The surface that the binder covered, on a Post-SET domain-containing protein from Actinomycetota, was formed by a helix lying beside several strands, with an outlying tryptophan near the start of the chain. It combined a nonpolar patch with a border of acidic side chains and arginines. The binder was a 91-residue miniprotein that met this surface with its first two helices. Every structure and effect described here came from computed predictions of the interface, not from measurement.

The target sequence was: MEAGQDWERKAFACECSDPSCRELVEITPDEHDFVRRVPNRRVVRVGHADYENERVLMEEPGRFQVVERF

The starting binder was: HREILTQILFIFFEVFKITAKYAKTSKKKREYKKIINLVFETYDKIYAARSLKSFKKIAIKYLNKIIKELKKFPEFRKVVRKLERVIKELN

Co-folded model of the target and the binder:
Amino acid sequence: MEAGQDWERKAFACECSDPSCRELVEITPDEHDFVRRVPNRRVVRVGHADYENERVLMEEPGRFQVVERF
Amino acid sequence: HREILTQILFIFFEVFKITAKYAKTSKKKREYKKIINLVFETYDKIYAARSLKSFKKIAIKYLNKIIKELKKFPEFRKVVRKLERVIKELN
């Protein structure tokens, strides 16, 4: 199985600020890399954004949010 | 410009979703890889723009390049329309 399968969604850990979060986000490696090319951006489960320290840039309903730390 | 960048972010995620859905053959995967690389380059260039004027110029240039490639494939027809609206909004 090739790492970096651009076409398949993989389970990535939710990158929210809750250290006990065990939730997963299903996105492709390209999608994850695209978000993380900006170092202060994160992919989180819907509803896991820390609005005091983060701005929600976009949401895929029922799947994930892209957030950016202040 | 944050609103325009957000629109482009949404549209580029739509490109990722379409490529994941339709990349069934080696030929499609190679063709889509070219598109994905252009998406990454475009966002890097637009995000790096330091002025409103350079942002508009770079965005129009690179979004038109993406549109030219996407028009080769019917599955991106809606994406092309959305990008054309963004370019119109920039003018």
């Amino acid at each position: 199985m090739e790492a970096g399968q651009d076409w398949e969604r993989k389970a990535f850990a939710c990158e929210c600020s809750d250290p006990s979060c065990r939730e997963l986000v299903e996105i492709t490696p390209d999608e994850h890399d695209f978000v993380r090319r900006v170092p202060n951006r994160r992919v989180v489960r819907v509803g896991h954004a820390d609005y005091e320290n983060e701005r929600v840039l976009m949401e895929e309903p029922g799947r994930f949010q892209v957030v950016e730390r202040f | 410009h944050r609103e325009i960048l957000t629109q482009i972010l949404f549209i580029f995620f739509e490109v990722f979703k379409i490529t994941a859905k339709y990349a069934k053959t080696s030929k499609k995967k190679r063709e889509y890889k070219k598109i994905i690389n252009l998406v990454f380059e475009t966002y890097d260039k637009i995000y790096a723009a330091r002025s409103l004027k350079s942002f508009k110029k770079i965005a129009i240039k690179y979004l038109n390049k993406i549109i030219k490639e996407l028009k080769k494939f019917p599955e991106f027809r809606k994406v092309v329309r959305k990008l054309e609206r963004v370019i119109k909004e920039l003018n």

The binder's first helix laid L9, F12, F13 and F16 around target F34, while its second ran from target W7 past D30 and F34 to R37, V38 and R41. Each design was made from the best one so far, called the parent, and replaced it only if predicted to bind better.

The first design carried F13L, and the prediction was reduced binding. In the first helix, binder F13 had reached from target E31, F34 and V35 across to M58, F64 and V66 on the strands. Leucine kept the other contacts but lost F64 and V66, suggesting that a smaller side chain, although still nonpolar, could not span this hollow. The starting binder remained the parent.

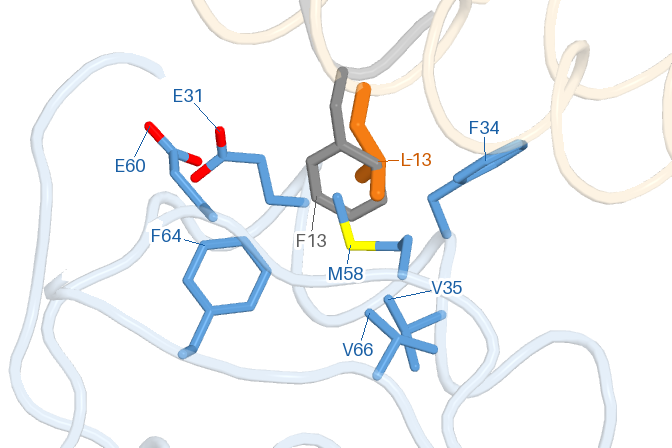
Binder F13L, with the old side chain in gray, the new one in orange, and target residues including F34, M58, F64 and V66 in blue. Here and below, any dashes link polar atoms that lie close in one sampled model; the text counts only contacts that most of the models share.

The F40Y variant was dropped, being predicted to bind worse. Binder F40, in the second helix, had rested against target D30, D33, F34 and R37. Tyrosine kept F34 and R37 and hydrogen bonded to the side chain and backbone of D30, but lost D33. A hydroxyl must shed water to enter an interface, and the new bonds may not have repaid that cost.

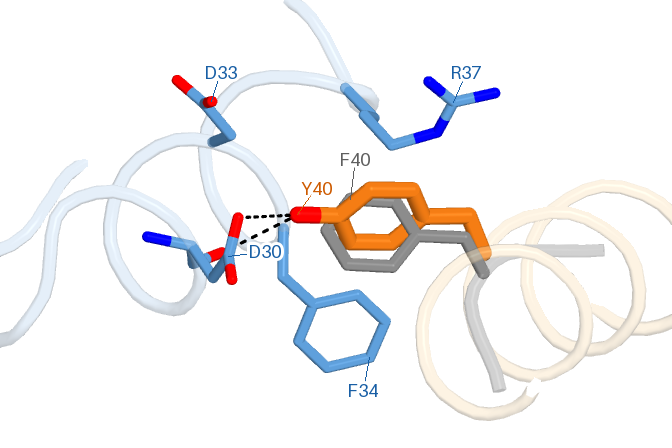
Binder F40Y beside target D30, D33, F34 and R37.

The K33R variant showed better predicted binding. Lysine at this second-helix position had formed a salt bridge with target D6, whereas arginine paired with target D30 and also lay against W7. Its flat, charged guanidinium group probably suited a site where a carboxylate and an aromatic ring stood close together. This design became the parent.

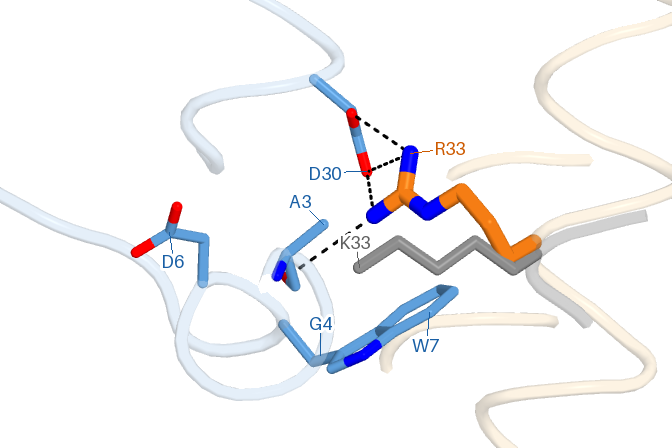
Binder K33R near target D6, W7 and D30.

Together, R2D and K29R were expected to make a tighter binder than the parent. Binder R2, early in the first helix, had paired with target E68 but sat near the like charge of target R55, and aspartate turned that repulsion into a salt bridge with R55. In the second helix, binder position 29 touched target W7 as either lysine or arginine. The charge reversal offered the more obvious explanation, but neither mutation was tested alone. Both were carried forward.

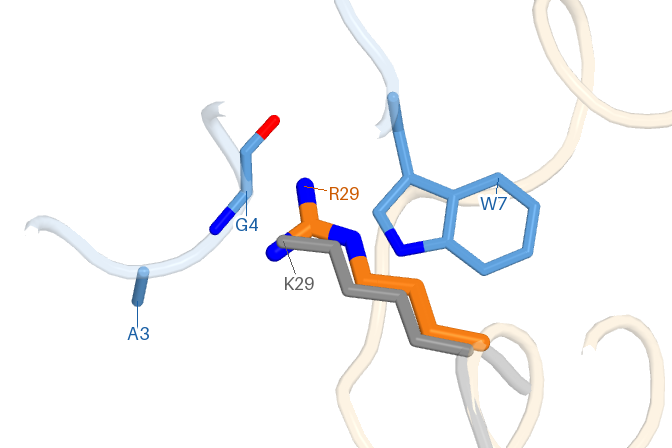
Binder K29R near target A3, G4 and W7.

For F13Y with F40L, the prediction was greatly reduced binding. Binder Y13 gained a hydrogen bond to target E60 but lost F34, V35 and V66, as though the hydroxyl had drawn the ring out of its nonpolar seat. Binder L40 retained target F34 and R37 without reaching D30 or D33, and binder Y43 stopped packing against target R41. Either mutation could have contributed, and neither was kept.

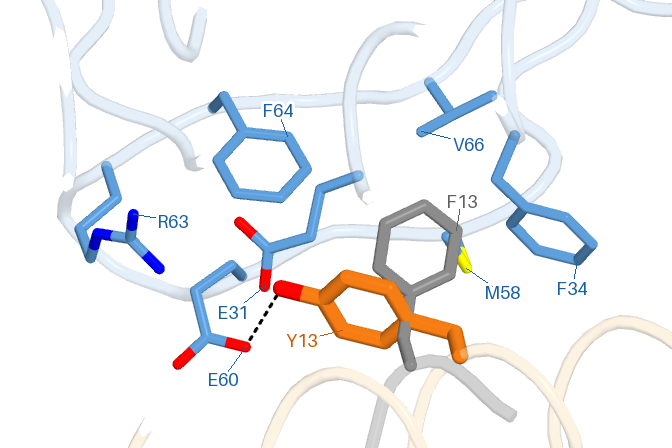
Binder F13Y among target E31, F34, M58, E60, F64 and V66.

The L9P variant was discarded, with far worse predicted binding. Binder L9 had covered target F34 and L57, whereas proline only grazed F34. Packing also disappeared between binder I36 and target D30, and between binder Y43 and target R41. Proline lacks the backbone amide hydrogen that a helix relies on, so a distorted first helix may have unsettled the second as well.

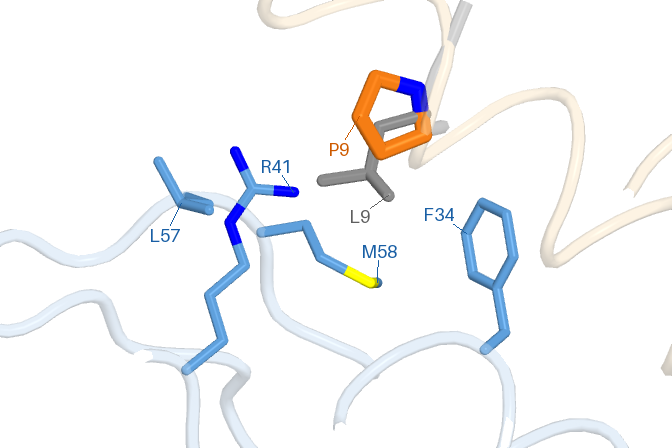
Binder L9P with target F34, R41, L57 and M58.

The Y32F variant showed essentially unchanged binding in the prediction. At this position in the binder's second helix, either ring rested on target W7, so the tyrosine hydroxyl appeared to add little. The parent kept its tyrosine.

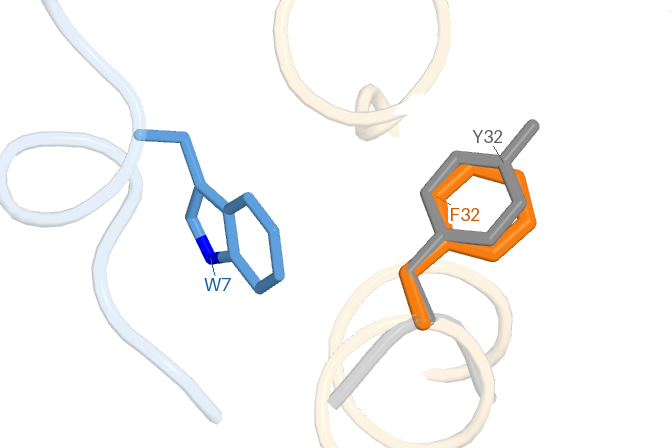
Binder Y32F next to target W7.

L9F was expected to leave the binder neither much tighter nor much looser than the parent. Phenylalanine kept target F34 and exchanged L57 for V35, M58 and V66. Among several shifts elsewhere, binder F13 lost target V35 and V66. The larger residue therefore seemed to take over surface that its neighbor had already covered, and it was not adopted.

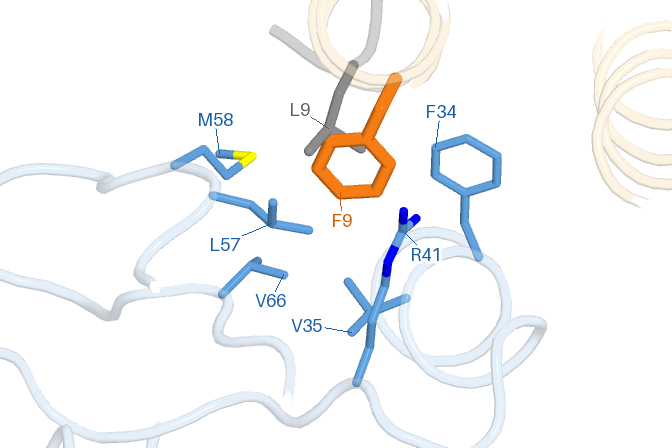
Binder L9F among target F34, V35, L57, M58 and V66.

The next design combined F13L with V39L and was predicted to reduce binding. Binder L13 held target E31, F34 and M58 but gave up V35, F64 and V66. In the second helix, binder V39 had only brushed target F34, and leucine found no lasting contact there. The result resembled that of F13L alone, with no sign of compensation, and the parent stood.

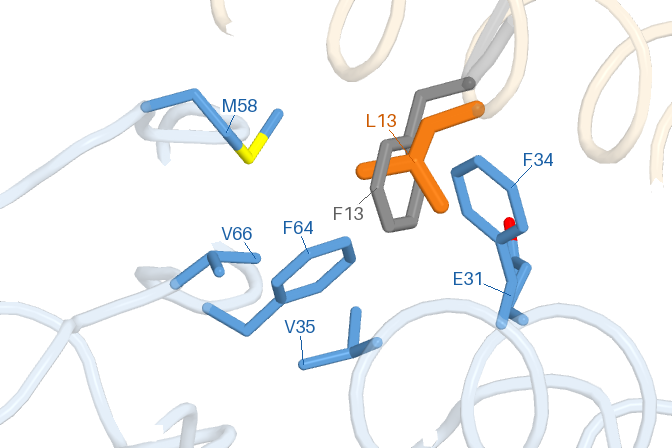
Binder F13L facing target E31, F34, V35, M58, F64 and V66.

The variant with F13Y and Y43S was set aside as a far worse binder in the prediction. Binder Y13 again lost target F34, V35 and V66, this time hydrogen bonding to R63. In the second helix, binder S43 still touched target F34 but lacked the packing and hydrogen bond that tyrosine had made with R41. Both losses plausibly mattered, although their shares could not be separated.

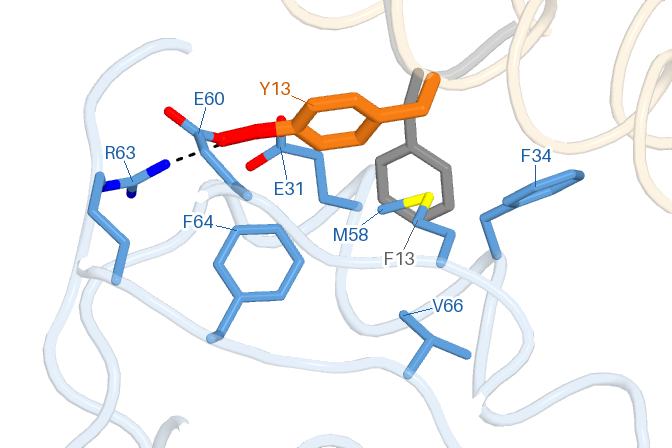
Binder F13Y with target E31, F34, M58, R63, F64 and V66.

The variant with F12V and I36V showed about the same computed binding as the parent. Both smaller side chains kept their partners, binder V12 touching target F34 and binder V36 touching target W7 and D30. Elsewhere, target R41 lost packing from binder Y43 but gained a hydrogen bond from binder Y47. The two positions seemed to tolerate less bulk, but the mutations were not retained.

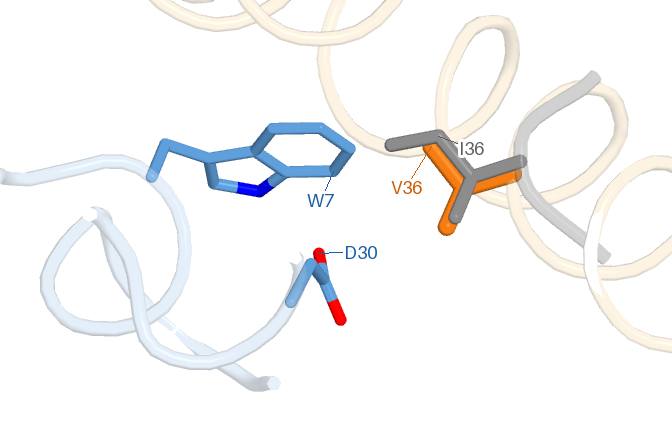
Binder I36V beside target W7 and D30.

L9P with T19F was expected to make a far looser binder than the parent. In the first helix, binder L9 had lain on target F34 and L57, and T19 had lightly touched target W7. The mutant could not be placed reliably on the target, so its contacts could not be interpreted. Proline alone had already brought a large predicted loss, leaving the role of T19F unknown. Both were discarded.

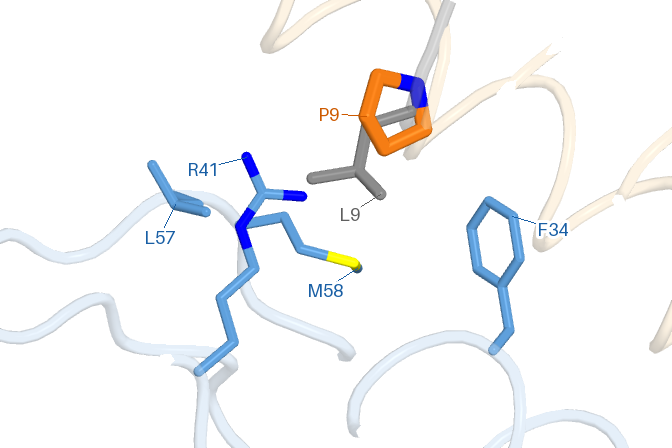
Binder L9P and target F34, R41, L57 and M58.

For F16K with K17H, both in the first helix, the prediction was little effect on binding. Binder F16 had lain across target D30, E31 and F34. Lysine lost F34 but added contact with T28, a salt bridge to D30 and a hydrogen bond to the backbone of D6. Binder H17 replaced a salt bridge to target E60 with a hydrogen bond and packing. Polar gains may have balanced the losses, which included binder F13 leaving target F34 and V66. The parent was unchanged.

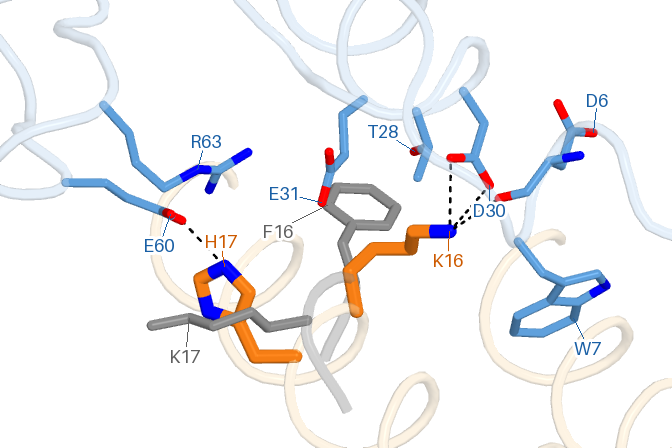
Binder F16K and K17H near target D6, T28, D30, E31 and E60.

The variant with T6I and F10V was kept as the new parent, being predicted to bind better. In the first helix, binder T6 had scarcely reached target L57, and isoleucine settled against it. One turn along, valine gave up most of the contact that binder F10 had made with target M58. Binder R33 also gained a salt bridge to target D6. A better nonpolar match for L57 was a plausible cause, but neither mutation could be credited separately.

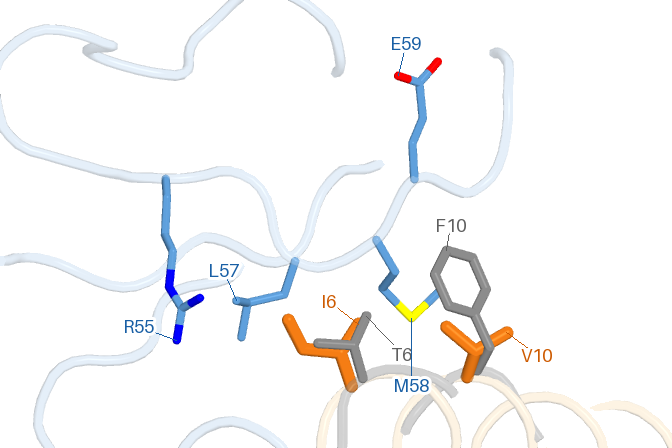
Binder T6I and F10V along target R55, L57, M58 and E59.

The V39Y variant showed much poorer predicted binding and was rejected. Both valine and tyrosine made only glancing contact with target F34, so the contacts did not explain the loss. The large ring may instead have crowded the binder's own helices.

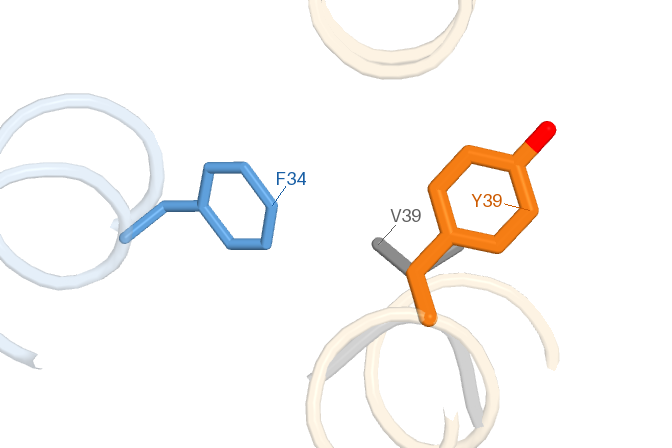
Binder V39Y near target F34.

R33I with Y47K was expected to loosen binding greatly relative to the parent. Binder I33 still touched target W7 but could not form the salt bridges to D6 and D30. Farther along the second helix, binder K47 kept the contact with target V38 while bringing a positive charge close to target R41. Both changes appeared to worsen the match of charges, and neither was carried forward.

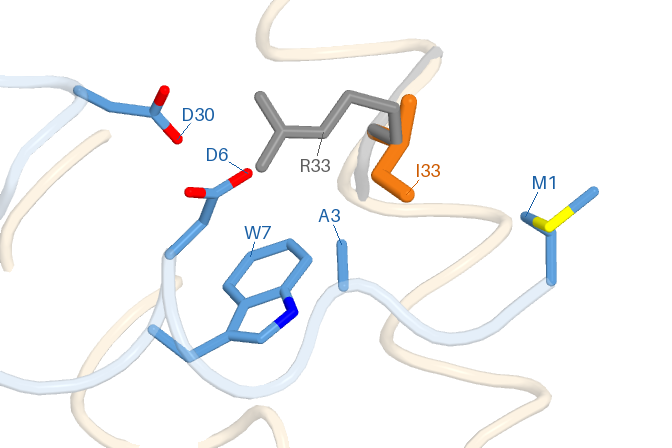
Binder R33I with target D6, W7 and D30.

The design carrying T19F and R29I was predicted to reduce binding. Both new side chains touched target W7, as the old ones had, yet binder A23 and Y32 lost their contacts with it, and binder F13 lost target V66. The more hydrophobic pair seemed to disturb an existing fit around the tryptophan. The parent was retained.

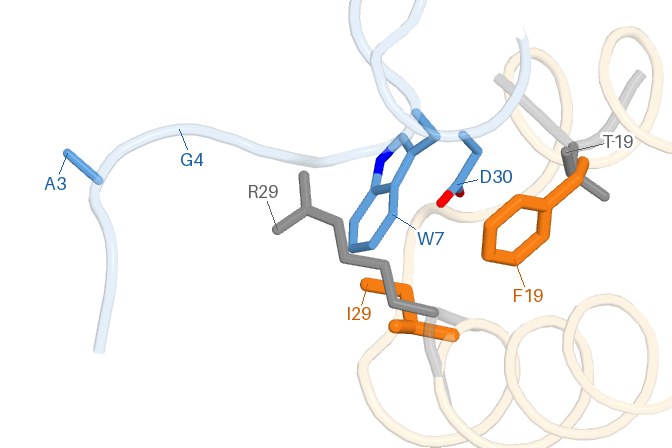
Binder T19F and R29I near target A3, G4, W7 and D30.

The variant with F12V and R33F was dropped for worse predicted binding. Binder F33 lay against target E2 and Q5, abandoning W7 and the salt bridges to D6 and D30. Binder V12 still met target F34, although binder F13 no longer did. Because F12V had been tolerated in another pairing, loss of the arginine was the likelier cause, though it was not isolated.

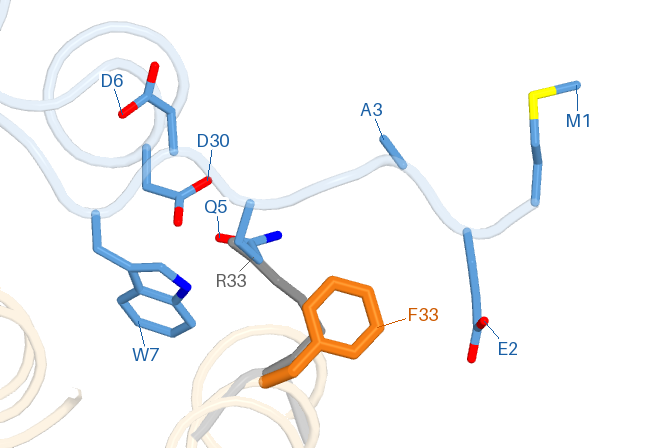
Binder R33F among target E2, Q5, D6, W7 and D30.

The variant with T19W and R33K showed far poorer computed binding and was not kept. Binder T19 had touched target W7, whereas tryptophan merely skimmed D30. Binder K33 preserved the salt bridge to target D30 but lost D6 and W7, and binder A23, Y32 and I36 also parted from W7. The bulky new ring may have pried this cluster open, compounding the return to a lysine already predicted to be less favorable.

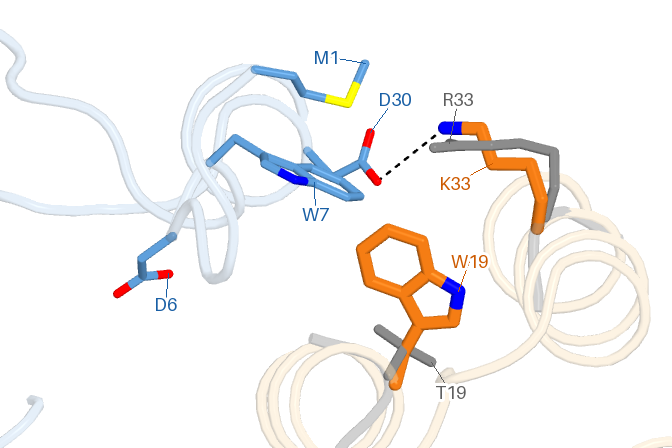
Binder T19W and R33K with target M1, D6, W7 and D30.

The best design overall carried R2D, T6I, F10V, K29R and K33R. It was predicted to bind far better than the starting binder, and its interface was modelled with confidence.

Its sequence was: HDEILIQILVIFFEVFKITAKYAKTSKKRREYRKIINLVFETYDKIYAARSLKSFKKIAIKYLNKIIKELKKFPEFRKVVRKLERVIKELN

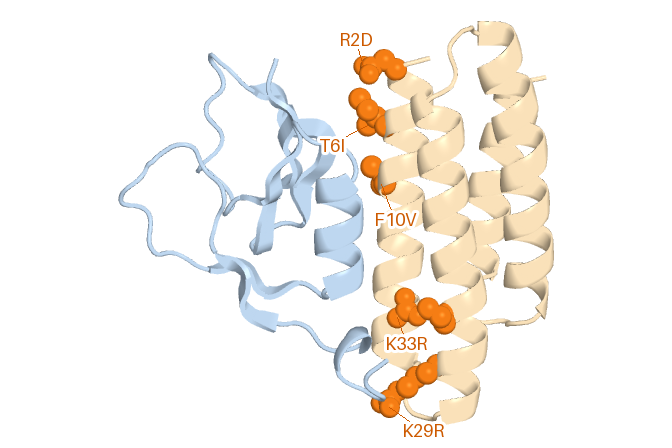
The whole final complex, with the target in pale blue, the binder in pale orange and the side chains that differ from the start as orange spheres.

At the center of this surface, the predictions favored close nonpolar packing around target F34. Binder position 13 was best served by phenylalanine, spanning the target's helix and strands, and position 40 by phenylalanine lying along target D30 to R37. Binder position 9 accepted leucine or phenylalanine, and I6 against target L57 was favored in combination with V10. There was some latitude nearby, since the binder tolerated phenylalanine at 32, paired valines at 12 and 36, and lysine with histidine at 16 and 17.

At the border, the predictions favored complementary charge. The clearest case was arginine at binder position 33, which could reach target D6 and D30 while resting on W7. Binder D2 opposite target R55 was favored together with R29 beside W7. The best design also retained salt bridges from binder K17 to target E60 and from binder D44 to target R37, along with the hydrogen bond from binder Y43 to target R41.

The binder mutations disfavored on their own were proline at 9, leucine at 13, and tyrosine at 39 or 40. With less certainty, because they appeared only in pairs, the predictions also argued against tyrosine at 13, large rings at 19, nonpolar residues at 33, smaller side chains at 40 and 43, and a positive charge at 47 beside target R41.